# Designing a minibinder against a bacterial ATPase

The target is a bacterial ATPase, or possibly one domain of it. The binding site is built mainly from helices, with neighbouring loops, and mixes hydrophobic surface with charged side chains.

Target sequence: MTSTPIAPLRRSILVPWAQEAAFRRFTAEIGTWWPLRSHSVGGERSETVIFEGRVGGRLYERIRGGEESTWGTVTAWEPPARVVFTWHPGRAAELEQEIELRFIPQGGGTRLELTHSGWEKLGALGPKARRGYRIGWAYVLRLYADRKSSPVVWGLDGLMWALQPLQRRMARRAQAMSESGSAAR

The binder has 63 residues and meets the site with two helices and their connecting loop.

Starting design: KKKKKKIFEDVIFFFEYLERELEELVKLIAKINSNGNNSKDYTMILRFYFFDQLFKFFRYLSQ

Modelled complex:
Amino acid sequence: MTSTPIAPLRRSILVPWAQEAAFRRFTAEIGTWWPLRSHSVGGERSETVIFEGRVGGRLYERIRGGEESTWGTVTAWEPPARVVFTWHPGRAAELEQEIELRFIPQGGGTRLELTHSGWEKLGALGPKARRGYRIGWAYVLRLYADRKSSPVVWGLDGLMWALQPLQRRMARRAQAMSESGSAAR
Amino acid sequence: KKKKKKIFEDVIFFFEYLERELEELVKLIAKINSNGNNSKDYTMILRFYFFDQLFKFFRYLSQ
Repeated sequence: MTSTPIAPLRRSILVPWAQEAAFRRFTAEIGTWWPLRSHSVGGERSETVIFEGRVGGRLYERIRGGEESTWGTVTAWEPPARVVFTWHPGRAAELEQEIELRFIPQGGGTRLELTHSGWEKLGALGPKARRGYRIGWAYVLRLYADRKSSPVVWGLDGLMWALQPLQRRMARRAQAMSESGSAAR
Repeated sequence: KKKKKKIFEDVIFFFEYLERELEELVKLIAKINSNGNNSKDYTMILRFYFFDQLFKFFRYLSQ
């Protein structure tokens, strides 16, 4: 399959914390702020997310009943300035997707820069997935920054939660279709 | 009355559009999975995409 280059997705946010605190909040403390109800593999069953701070460490979700879902693996660990990890929530051929976080001292605080690359690895799905992450990373980073959510965001969070059965149905349909295609190969 | 009817029609149109978009996503995921990938790993992509679509529609209704 031909892979057309797709520009990385870049997002940034300024926080009033020192570089070390900003780095720790995204890594060691990720389970305290990540929107697990709406942006997780386990959804309502998701209990926490854990970031193992070392090269080869995992970023993974712990799900009720002891189940784990790996989101990625750390490939560069340079606290307090930089971390790079793969992004493939679960076990997938998307191991080549990559997220780089840079924590840059700025004006008494820290600017976090997020770069999400490797969209072409998703083939024709890449452009649509990238569009979803554009808004989604902005939302995730606002929660990281402990910023007050607007009433619109509160309503969307509730709708996401209420529509999880539809999301699960779509995921099951995709798996069923892929199993039929795999068997035919 | 007419304003409420237009909002109702916009909601119906949005859900019809969303259904077509989700069906397209399911087909694209299935195509990737026929190359050896596991569809369980796509739940996060679906959640991010679904959130994006809902956010954009909600903004449209607020104009």

All structures and binding effects here are computed predictions, not measurements. Each variant mutates the working design, the best binder so far, and is compared with it.

## Polar side chains along the interface

What happens with Ala30→Leu + Arg47→Thr, one in each binder helix?

Result: Predicted binding is far weaker, and the variant is dropped. Ala30 lies against the target's Met177, while Arg47 hydrogen-bonds to the target's Ser40 backbone and Gln167. Threonine probably cannot reach as far, and leucine may crowd its neighbours. However, no reliable bound arrangement emerges, and neither mutation can be singled out.

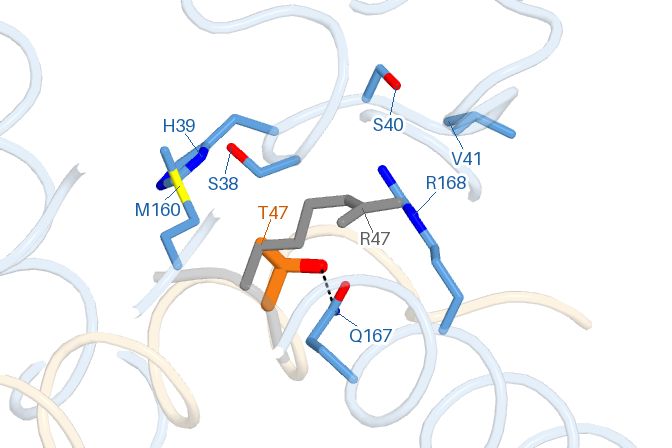
Arg47→Thr near the target's His39, Ser40 and Gln167, with the old side chain gray, the new one orange and target residues blue. Dashes in these pictures mark polar contacts in a single prediction; the discussion ignores those that don't recur across predictions.

How does Glu24→Arg, a charge reversal in the first helix, fare?

Result: Predicted binding is essentially unchanged, so Glu24 stays. Its salt bridge to the target's Lys128 disappears, and arginine finds no lasting partner. That bridge seems dispensable, perhaps because the binder's Glu21 pairs with the same lysine.

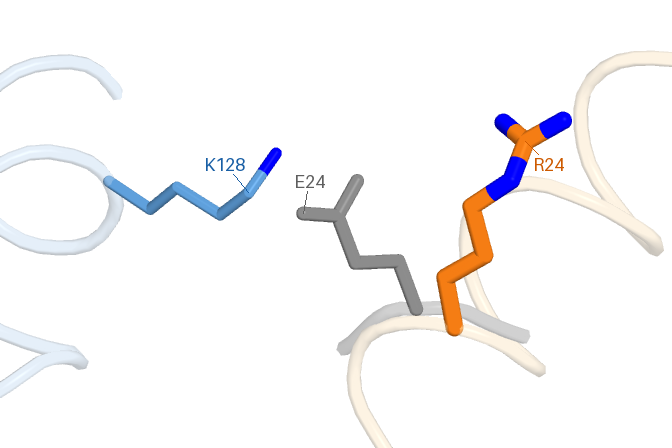
Glu24→Arg beside the target's Lys128.

What about its neighbour, with Glu23→Ala?

Result: Predicted binding holds level, and the mutation is not kept. Alanine trades a salt bridge with the target's Arg173 for contact with Met177, and the binder's Glu24 also loses its bridge. Exposed charge pairs often add little, since water competes for both partners.

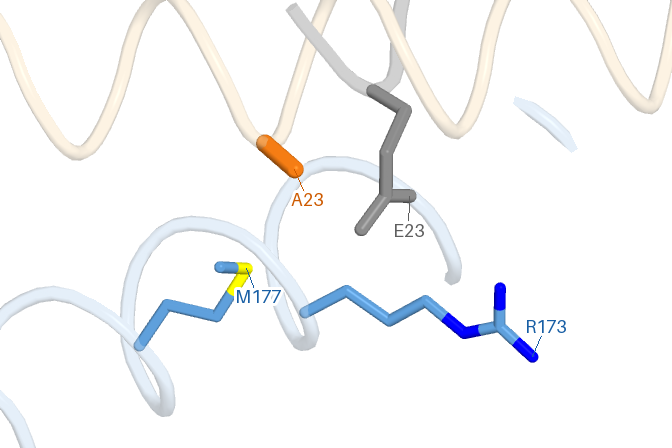
Glu23→Ala with the target's Arg173 and Met177.

Does Ser34→Asn, in the connecting loop, make a difference?

Result: There is no real change in predicted binding. Serine makes a backbone hydrogen bond to the target's Arg185, whereas asparagine only grazes Met177 and Gly181. The bond appears to matter little, and the starting sequence remains the working design.

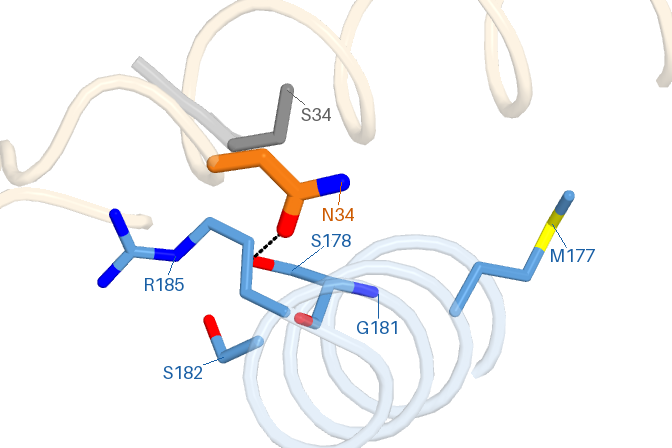
Ser34→Asn near the target's Met177, Gly181 and Arg185.

## Side chains of both helices

What follows from Val26→Asp in the first helix + Met44→Trp + Ile45→Phe in the second?

Result: Predicted binding is weaker, and all three are discarded. Val26 rests on the target's Met170, Ala174 and Met177, but aspartate keeps only Met177. The new rings reach further, Trp44 to the target's Trp34 and Trp87, and Phe45 to Tyr133. Meanwhile the binder shifts, and its Arg47 loses the hydrogen bond to the target's Ser40. Either charge on a hydrophobic patch or excess bulk could be responsible.

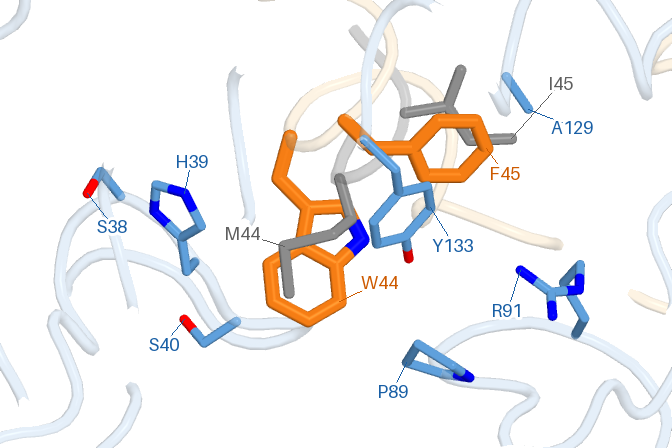
Met44→Trp + Ile45→Phe among the target's His39, Ser40, Pro89, Ala129 and Tyr133.

How do Ile32→Phe + Asp52→Tyr, again one in each helix, turn out?

Result: Predicted binding is stronger, and this becomes the working design. Phe32 retains the target's Leu122 and exchanges Leu125 for Leu95. Where Asp52 meets only the target's Gly132, tyrosine also covers Arg131 and Ile135. The binder's Tyr49 gains a hydrogen bond to the target's Lys128 as well. Both rings plausibly suit these largely nonpolar surfaces, though their contributions cannot be separated.

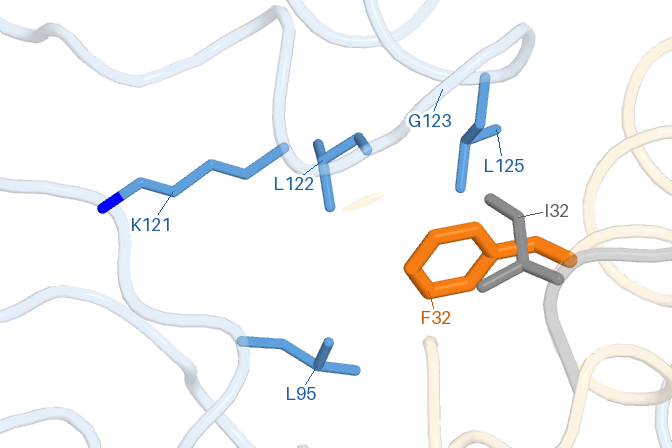
Ile32→Phe with the target's Leu95, Leu122 and Leu125.

What does Glu21→Gln do in the first helix?

Result: Predicted binding stays about the same, and Glu21 is retained. Neutral glutamine gives up the salt bridge and only brushes the target's Lys128, which also loses its hydrogen bond from the binder's Tyr49. Again, individual polar links to this lysine look optional.

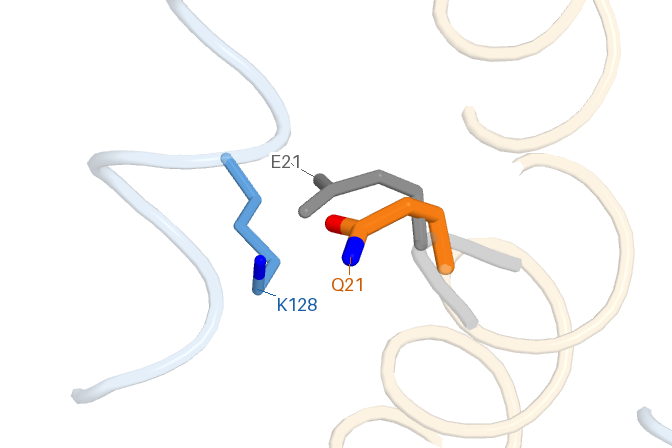
Glu21→Gln beside the target's Lys128.

And Phe55→Tyr, in the second helix?

Result: The change leaves predicted binding much as it was and is not adopted. Both rings sit against the target's Ile135 and Leu156, so the added hydroxyl seems tolerated without offering anything.

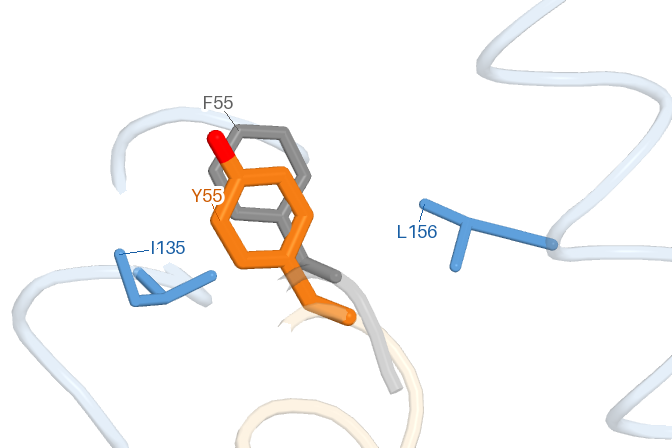
Phe55→Tyr with the target's Ile135 and Leu156.

## The second helix and its surroundings

What comes of Lys40→Asp in the loop + Phe48→Trp + Leu54→Val in the second helix?

Result: Overall, predicted binding is no different, and none is carried forward. Lys40 scarcely meets the target, while aspartate contacts its Val41 and Pro89 and hydrogen-bonds to Ser69. Trp48 keeps the target's His39, Tyr133 and Gly136, leaves Gly132, and adds Trp34, Trp137 and Val140. Val54 preserves leucine's contacts with the target's Leu159 and Met160. The binder's Asp41 loses its backbone bond to the target's Gly90, so gains and losses may cancel.

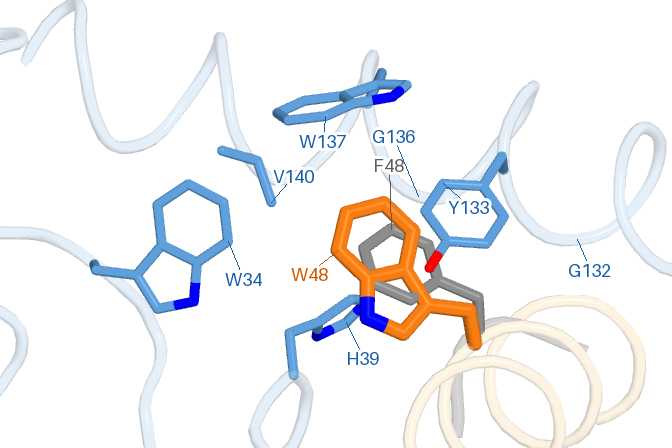
Phe48→Trp among the target's Trp34, His39, Tyr133, Trp137 and Val140.

How does the second helix respond to Phe51→Leu + Leu54→Trp?

Result: Predicted binding becomes much weaker, and the pair is rejected. Phe51 nestles among the target's His39, Ile135, Tyr139, Leu156 and Met160, with the binder's Leu54 nearby. Shrinking one and enlarging the other could spoil the fit, but the variant's placement is too uncertain to show how.

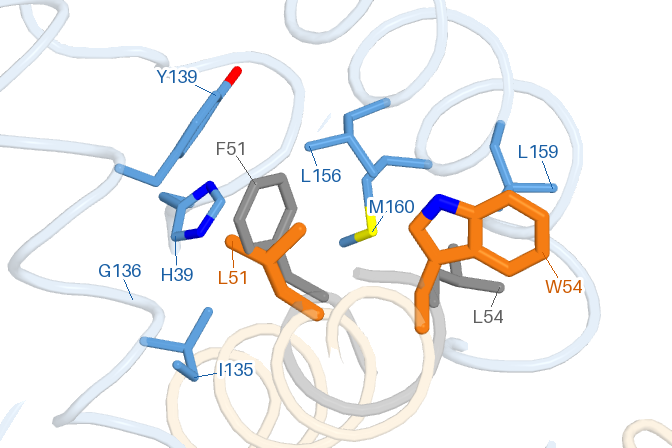
Phe51→Leu + Leu54→Trp near the target's His39, Tyr139, Leu159 and Met160.

What about Val26→Arg + Phe32→Tyr in the first helix + Ser39→His in the loop?

Result: This variant has weaker predicted binding and is set aside. Of valine's partners on the target, Arg26 keeps Ala174 but loses Met170, Arg173 and Met177. Tyr32 leaves the target's Leu95 and Leu122 and just skims Gly123. The binder's new His39 lacks serine's hydrogen bond to the target's Gly90 backbone. Each mutation loses contacts, so any could contribute.

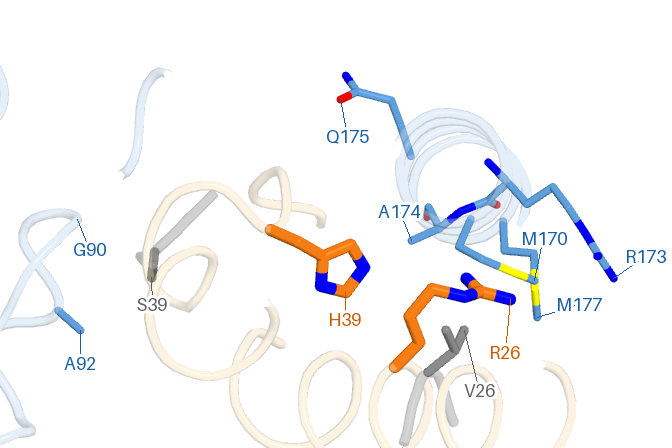
Val26→Arg + Ser39→His near the target's Gly90, Met170, Arg173 and Ala174.

Does Leu46→Ile, a swap of isomers in the second helix, matter?

Result: Predicted binding is stronger, so Ile46 joins the working design. Both side chains touch the target's Met170 and Ala171, and the binder's Arg47 actually loses some contacts. The contacts do not explain the gain; isoleucine's shape may simply fit better.

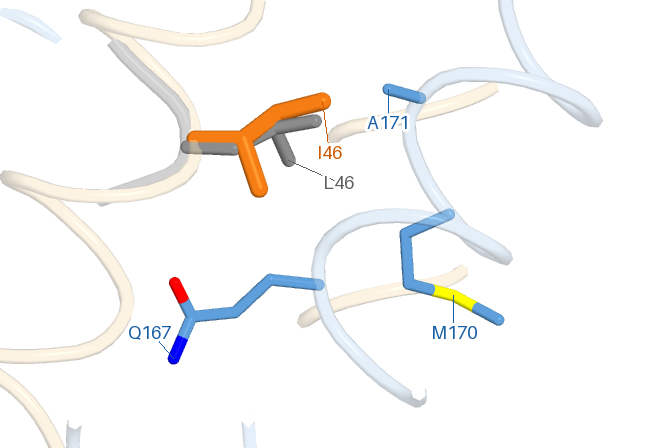
Leu46→Ile with the target's Gln167, Met170 and Ala171.

What does Phe51→Leu do by itself?

Result: Predicted binding is far weaker, and Phe51 stays. Leucine still touches the target's Ile135, Tyr139, Leu156 and Met160, but no longer reaches His39. The broad, flat ring probably fills this pocket in a way leucine cannot. This mutation could suffice to explain the earlier loss alongside Leu54→Trp.

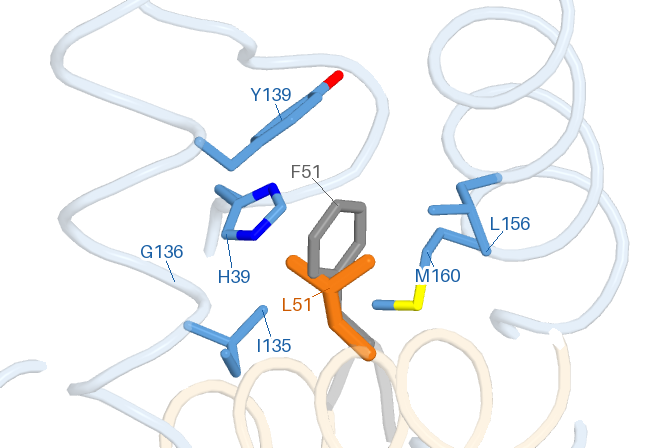
Phe51→Leu among the target's His39, Ile135, Tyr139, Leu156 and Met160.

## The first helix, the loop and nearby positions

How do Leu22→Ile + Leu28→Pro in the first helix + Phe55→Tyr in the second fare?

Result: Together they make predicted binding weaker and are not kept. Ile22 and Tyr55 hold the same target partners as before, whereas Pro28 keeps Ala124 but loses Lys128. Proline is a natural suspect because it lacks the backbone NH that a helix uses for hydrogen bonding, but this variant does not isolate it.

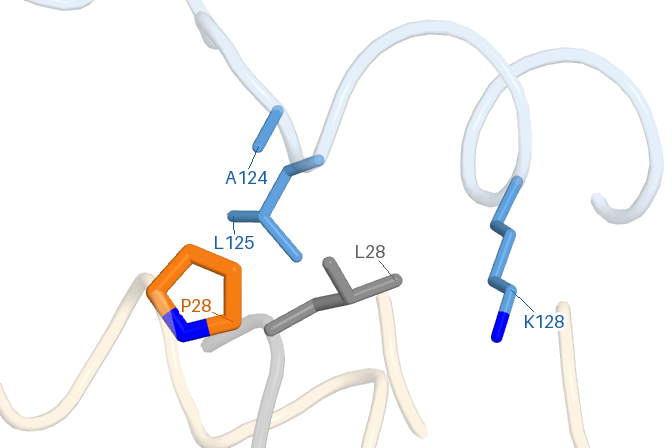
Leu28→Pro with the target's Ala124, Leu125 and Lys128.

What happens with Lys40→Arg in the loop + Arg47→Lys in the second helix?

Result: Predicted binding is about equal, leaving the working design as it is. Arg40 turns a glancing contact into a salt bridge with the target's Glu94. Lys47 maintains the hydrogen bond to the target's Ser40 backbone, and rests on Met160 and Gln167 instead of hydrogen-bonding to the latter. Either long, basic side chain seems workable at position 47.

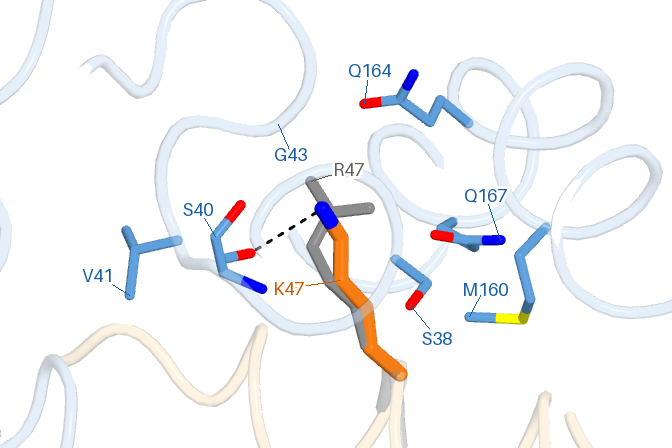
Arg47→Lys near the target's Ser40, Met160 and Gln167.

And Leu28→Pro alone?

Result: Weaker binding is predicted, so Leu28 remains. Proline again touches the target's Ala124 without reaching Lys128, and the binder's Tyr49 loses its hydrogen bond to that lysine. Proline is enough to cause a loss, probably through reduced packing, helix strain or both.

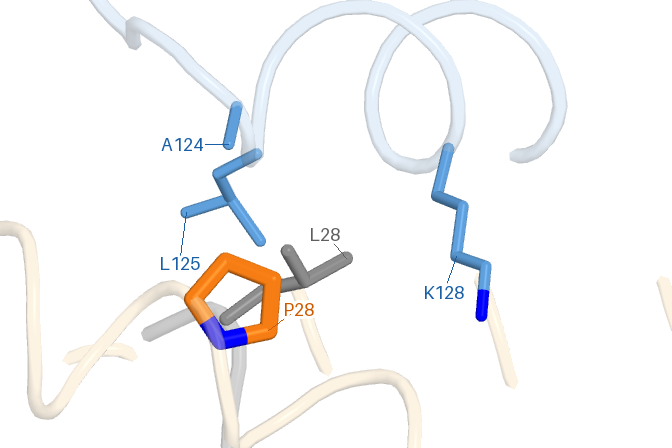
Leu28→Pro beside the target's Ala124, Leu125 and Lys128.

What comes of Asn38→Lys + Lys40→Asp in the loop + Phe50→Thr in the second helix?

Result: Predicted binding is stronger, and all three are adopted. Position 38 exchanges a hydrogen bond with the target's Glu179 for a backbone bond to Gln175. Asp40 settles against the target's Arg91 and hydrogen-bonds to the Ala92 backbone, despite the like charge of nearby Glu94. Thr50 keeps the target's Met160 and Gln167 but gives up Leu163 and Leu166, while the binder's Phe15 picks up Leu163. A better-seated loop is plausible, but Lys40→Asp also appeared in a neutral variant, and no mutation can take sole credit.

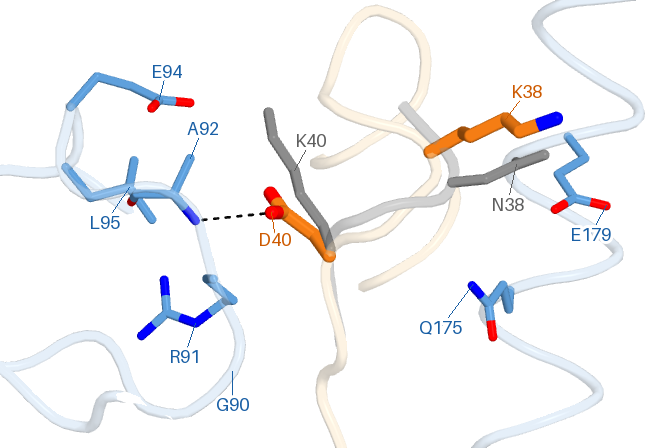
Lys40→Asp + Asn38→Lys near the target's Arg91, Ala92, Glu94, Gln175 and Glu179.

## What this target wants from a binder

The best design carries Ile32→Phe + Asn38→Lys + Lys40→Asp + Leu46→Ile + Phe50→Thr + Asp52→Tyr. Its predicted binding is far stronger than that of the starting design, and its interface is modelled with confidence.

Final design: KKKKKKIFEDVIFFFEYLERELEELVKLIAKFNSNGNKSDDYTMIIRFYTFYQLFKFFRYLSQ

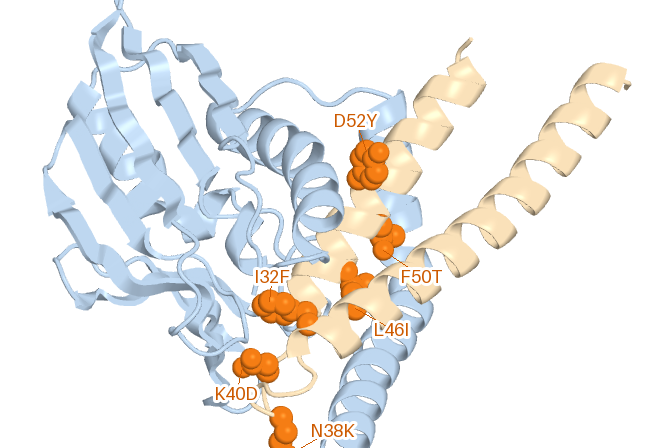
The final complex, with the target pale blue, the binder pale orange and side chains that differ from the start as orange spheres.

The predictions favor a hydrophobic, aromatic-rich second helix. The clearest requirement is Phe51, in the pocket lined by the target's His39, Ile135, Tyr139, Leu156 and Met160. The binder's Phe48 packs nearby, isoleucine is preferred to leucine at 46, and position 55 accepts phenylalanine or tyrosine. Phe32 and Tyr52 are favored as a pair, facing the target's Leu95 and Leu122, and Arg131 and Ile135, respectively.

In the first helix, the predictions favor Leu28 and appear to prefer a nonpolar residue at 26. A long, basic residue at 47 reaches the target's Ser40 backbone, and Lys38, Asp40 and Thr50 are favored as a set. The salt bridges from binder positions 21, 23 and 24 each seem expendable.

The mutations to avoid are leucine at 51 and proline at 28, each of which weakens predicted binding alone. Charge at 26, threonine at 47 and bulky rings at 44 and 45 also deserve caution, although they were tested only in combinations.